The starting design was a 116-residue nanobody, modelled against a mostly helical patch of an SCP2 domain-containing protein from Chloroflexota. Every structure and binding effect described here is a computational prediction, not a measurement.

Target: MADIVPYLERIRAHFELPETREAFRGFARTIQFIITDLRRNFVLSIAQDGSATLTEETLPQPDITFTTSSDTLAGILDGTVNPQLALITRKLKVSGKMEDLAKLQKLF

Starting binder: QLQLVESGGGLVQAGGSMRLSCAASGSIINYIMGWHRQAPGKQRELVAAINGGGIYYDDSVKGRFTISRDNTKNTVYLQMNSLKVEDTAVYYCARLERPLLGAYYWGQGTQVTVSS

With each chain numbered sequentially, rather than by an antibody scheme, the binder's CDR3 loop set L100 against target F66, L104 and Q105, flanked by R98, P99 and L101. Binder I32 in CDR1, L46 in the framework, Y56 in CDR2 and Y104 in CDR3 lay along the target helix carrying Q84, I88 and T89.

The first mutant combined I32V and P99V, replacing two residues that rested on target Q84. With both in place, predicted binding was weaker than for the start, which remained the working design. No reliable pose emerged, and the effects of the two replacements could not be separated.

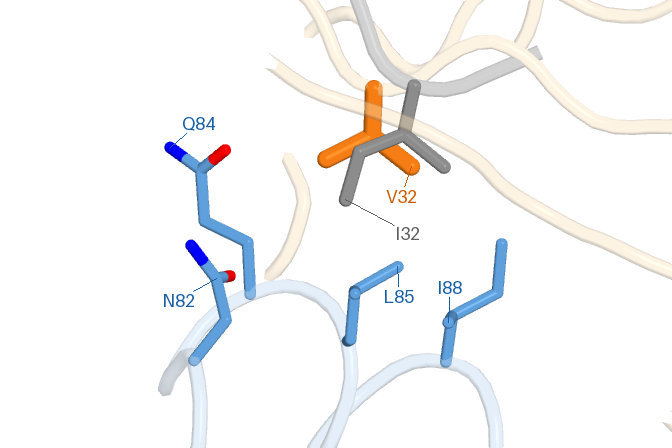
I32V near target N82, Q84, L85 and I88, with the old side chain gray, the new one orange and target residues blue. Throughout, dashed lines are the polar contacts of just the one model drawn; a bond that most other predictions lack is treated as absent in the text.

Y56Q replaced the tyrosine lying against target T89. The computed effect on binding was unfavorable. The glutamine could not be placed with confidence, but a flexible polar side chain may cover that spot less well than an aromatic ring.

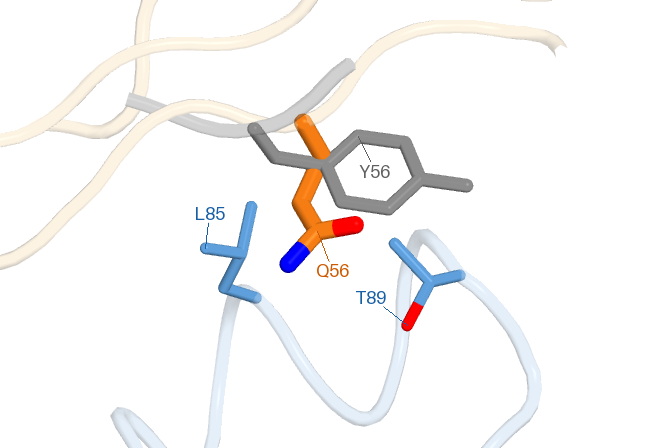
Y56Q with target L85 and T89.

R98H and L100Q changed two residues that met target Q105. L100 held it through a backbone hydrogen bond and also packed against target F66 and L104. The pair was expected to lower affinity sharply, and gave no dependable pose. Putting an amide among hydrophobic groups was a plausible cost, though losing the arginine may also have mattered.

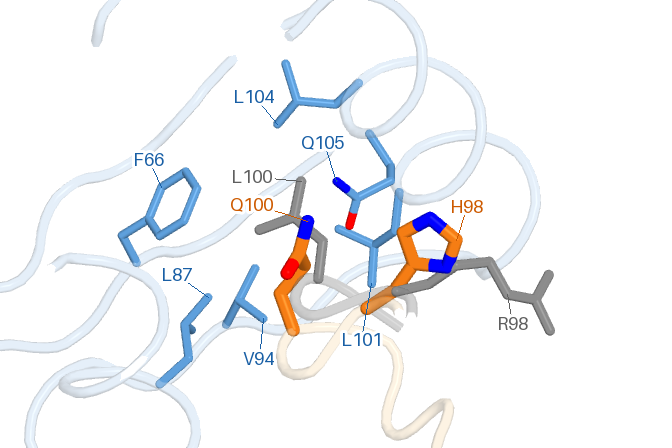
R98H and L100Q laid onto the earlier design's pose, near target F66, L104 and Q105.

N51I and G54D came together in CDR2, where N51 only grazed target N82 and G54 had no lasting contact. This mutant was predicted to bind better, and became the working design. I51 now lay against target L85, while D54 brushed N82 and L85. Covering a leucine with a hydrophobic side chain could explain the gain, but neither replacement was tried alone.

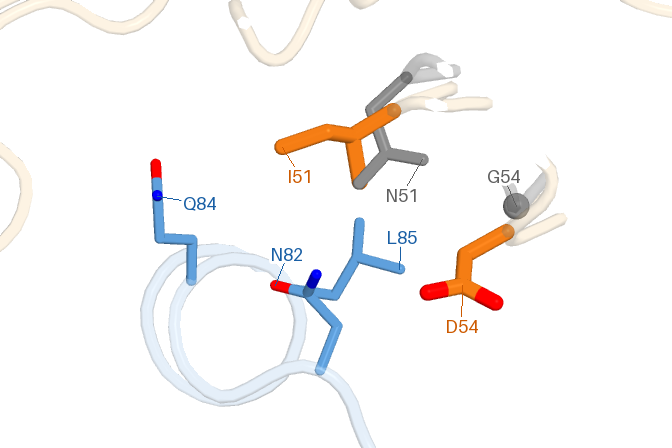
N51I and G54D beside target N82, Q84 and L85.

L101S altered the binder leucine that sat on the target's own L101 and A102. The mutant was modelled as binding far less avidly than the working design. Its pose was uncertain, but serine is probably too small and polar to cover those nonpolar residues.

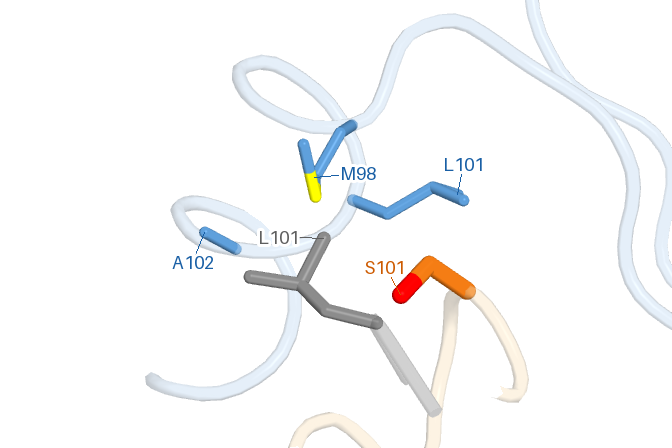
Binder L101S with target M98, L101 and A102.

Y104K put lysine in place of the binder tyrosine touching target I88. Against the working design, it lost heavily on predicted binding. There was no trustworthy pose to inspect, though a charged, flexible chain would presumably be a poor substitute for a ring beside isoleucine.

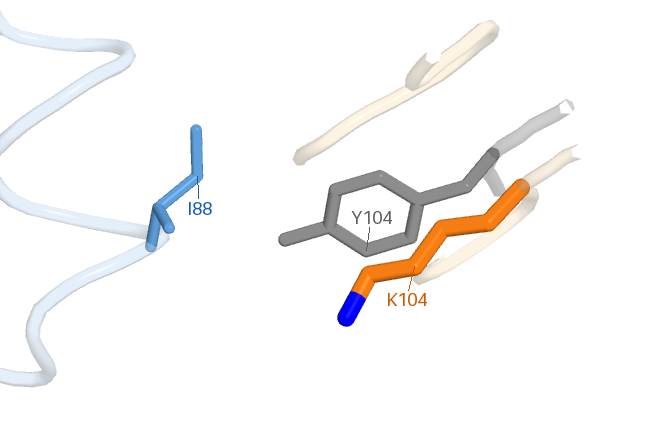
Y104K next to target I88.

L100D changed a leucine that by now touched target F108 as well as F66, L104 and Q105. With aspartate in place, computed binding was much weaker, and no pose was convincing. Burying a negative charge among phenylalanines and leucine likely meant giving up water with little in return.

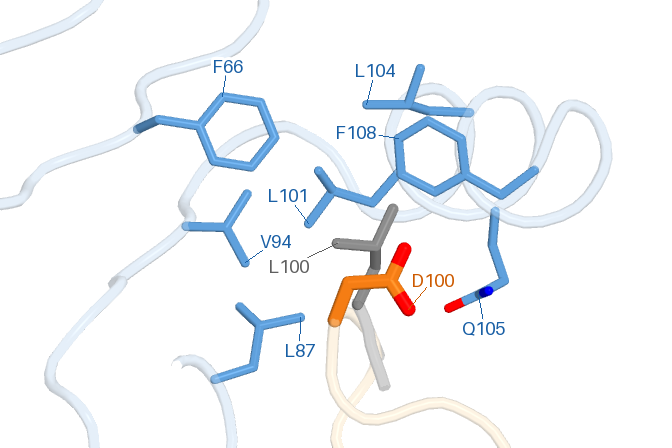
L100D laid onto the earlier design's pose, among target F66, L104, Q105 and F108.

I32S replaced the CDR1 isoleucine, which in the working design reached target Q84, L85 and I88. The prediction for binding was strongly unfavorable. The structure was left in doubt, but the result suggested that this position needed a nonpolar side chain against the helix.

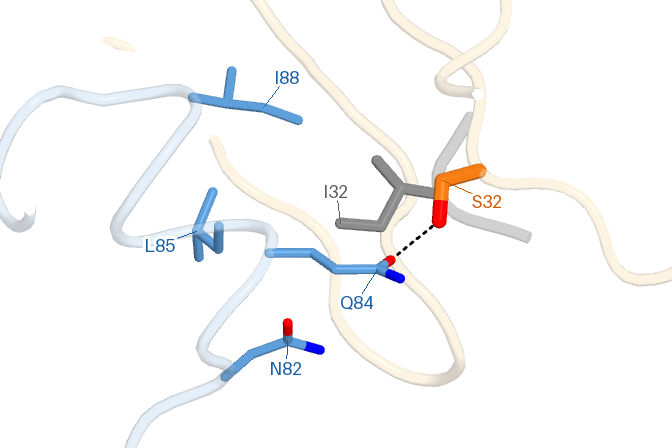
I32S facing target N82, Q84, L85 and I88.

G102L added a side chain at a CDR3 glycine that made no consistent contact with the target. It was expected to raise affinity greatly, and was carried forward with N51I and G54D. The new leucine settled against target L87 and I88, probably burying hydrophobic surface that glycine had left uncovered.

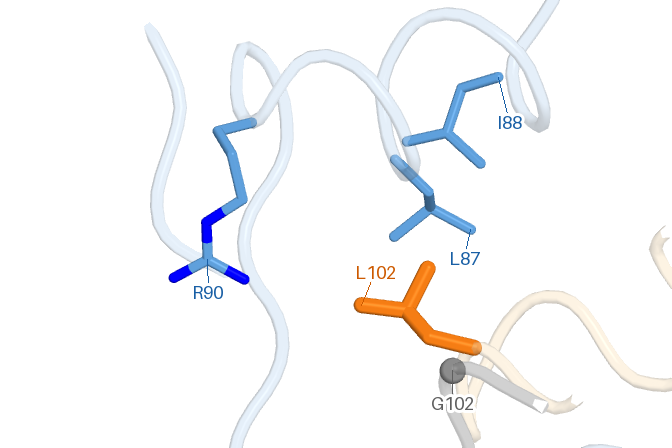
G102L with target L87, I88 and R90.

Y56H and L100W changed the tyrosine on target T89 and the leucine among target F66, L104, Q105 and F108. In the prediction, this mutant bound far worse. H56 kept T89, while W100 reached target L87 and V94 but gave up L104 and the backbone hydrogen bond to Q105. Binder L96, R98 and L101 each lost a contact too, suggesting that the bulky ring displaced CDR3, although the histidine's share was unknown.

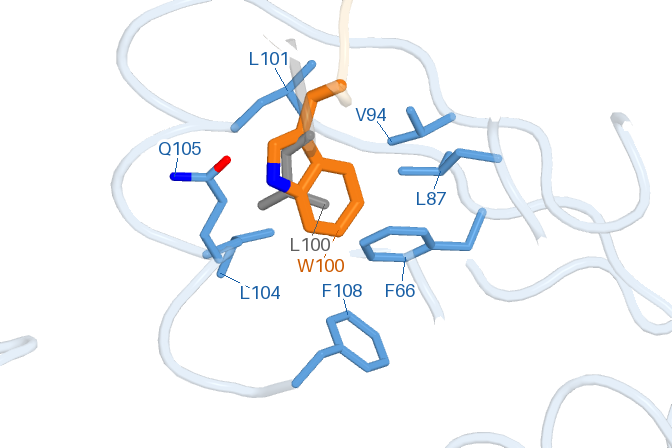
L100W among target F66, L87, V94, L104, Q105 and F108.

Y56V and L102Q replaced the same tyrosine on target T89 and the new leucine on target L87 and I88. The mutant was expected to bind much less avidly than the working design. V56 touched both T89 and L85, but Q102 found no steady partner, and binder L96 came away from target I88. Loss of that hydrophobic packing seemed the likelier cause, though the pairing left room for either replacement.

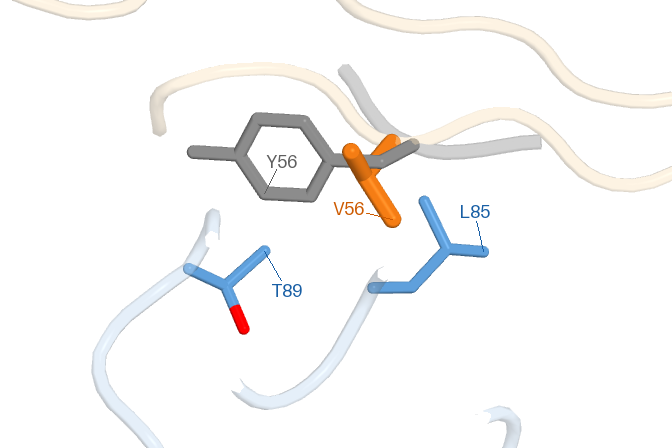
Y56V beside target L85 and T89.

Y56N and P99Y altered the residues resting on target T89 and Q84, respectively. Against the working design, the pair lost by a wide margin in computed binding. N56 kept T89, and Y99 kept Q84 while adding target L87 and Q105, with a backbone hydrogen bond to the latter. However, binder I32 lost target L85 and I88, and binder L96 also lost I88, so the new contacts may have come at the expense of more useful ones.

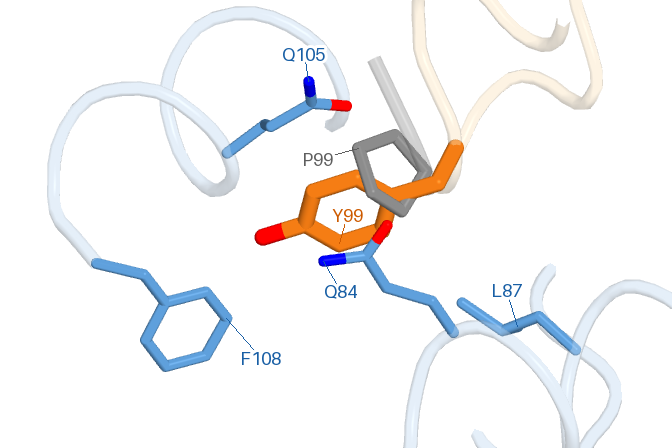
P99Y with target Q84, L87, Q105 and F108.

R98N shortened the side chain lying along target Q105. With asparagine in place, predicted binding was far weaker. N98 scarcely reached Q105, binder L100 lost its backbone hydrogen bond to that residue, and binder L102 slipped off target L87. The long arginine may have helped hold the whole loop in position.

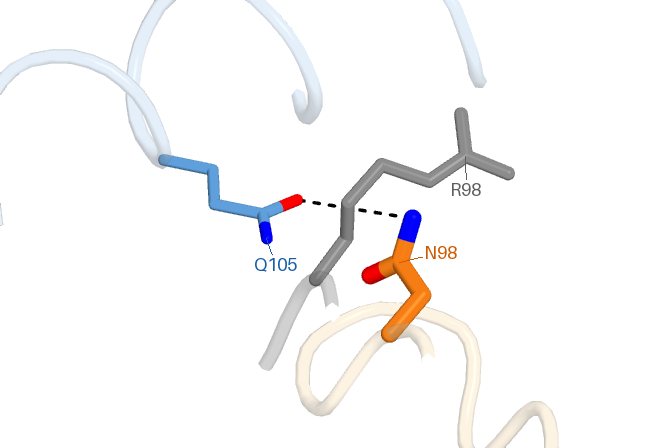
R98N next to target Q105.

P99Y was then tried alone, replacing the proline on target Q84. The computed verdict on binding was strongly unfavorable. Y99 again added target L87 and Q105 and the backbone hydrogen bond, while binder I32 and D54 left target L85 and binder L96 left I88. The tyrosine was therefore enough for a large predicted loss without Y56N, perhaps because the compact, rigid proline had set the shape of the loop.

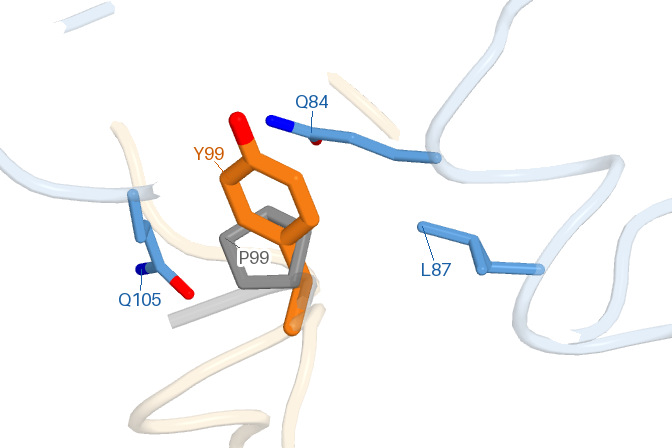
P99Y near target Q84, L87 and Q105.

I32V, by itself, trimmed one carbon from the isoleucine touching target Q84, L85 and I88. It was expected to raise affinity, and joined the working design. V32 kept Q84 and L85 but no longer reached I88, and binder D54 stopped packing against L85, so the contacts did not explain the gain. The result cast suspicion on P99V in the first mutant, although the surrounding sequence had changed since then.

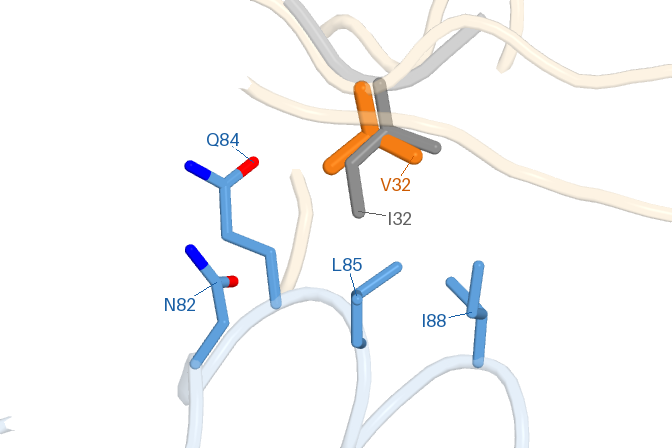
I32V beside target N82, Q84, L85 and I88.

L96H and L100V replaced two CDR3 leucines, one on target I88 and the other among target F66, L104, Q105 and F108. This mutant was predicted to bind far worse. H96 still met I88, but V100 touched only target M98 and lost the backbone hydrogen bond, while binder R98 and L101 lost their contacts. Valine may have been too short to seat the loop, though the histidine could also have contributed.

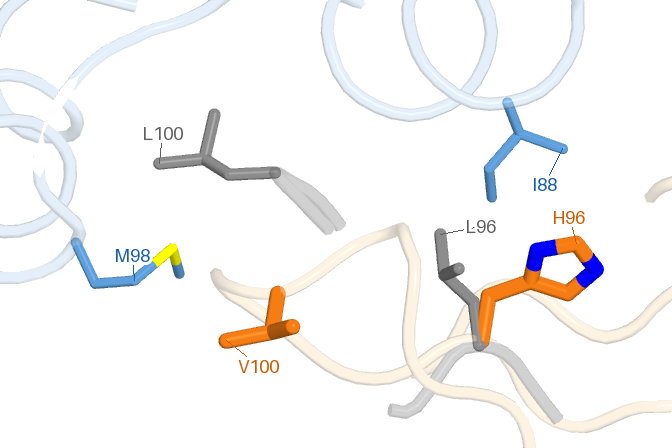
L96H and L100V near target I88 and M98, with the old binder laid onto the new pose.

The best design overall carried I32V, N51I, G54D and G102L. It was predicted to bind far better than the start, and its interface was modelled with confidence.

Final binder: QLQLVESGGGLVQAGGSMRLSCAASGSIINYVMGWHRQAPGKQRELVAAIIGGDIYYDDSVKGRFTISRDNTKNTVYLQMNSLKVEDTAVYYCARLERPLLLAYYWGQGTQVTVSS

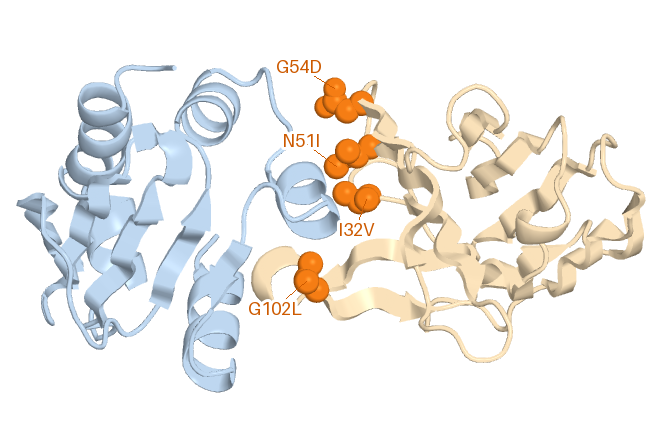
The final complex, with the target pale blue, the binder pale orange and side chains that differ from the start as orange spheres.

Against this target, the predictions favored a run of three leucines in CDR3: L100 against target F66, L104 and F108, with its backbone bonded to Q105; L101 against target L101 and A102; and L102 against target L87 and I88. Ahead of these, they preferred the binder's long R98 on target Q105 and compact P99 on target Q84. Along the helix from target Q84 to T89, they favored a largely nonpolar binder face: valine over isoleucine at 32, I51 (tested only with D54) on target L85, L46 and L96 on target I88, and tyrosines retained at 56 and 104.

The replacements to avoid were mostly polar or charged groups at these hydrophobic contacts. Size also seemed to matter at binder position 100, where both tryptophan and valine fared badly, though each came with a second change. Extra contacts were no guarantee of better predicted binding, as P99Y showed, and a hydrogen bond from binder D54 to target N82 appeared in several mutants that ranked far worse. The predictions chiefly rewarded covering more of the target's hydrophobic surface while leaving CDR3 seated.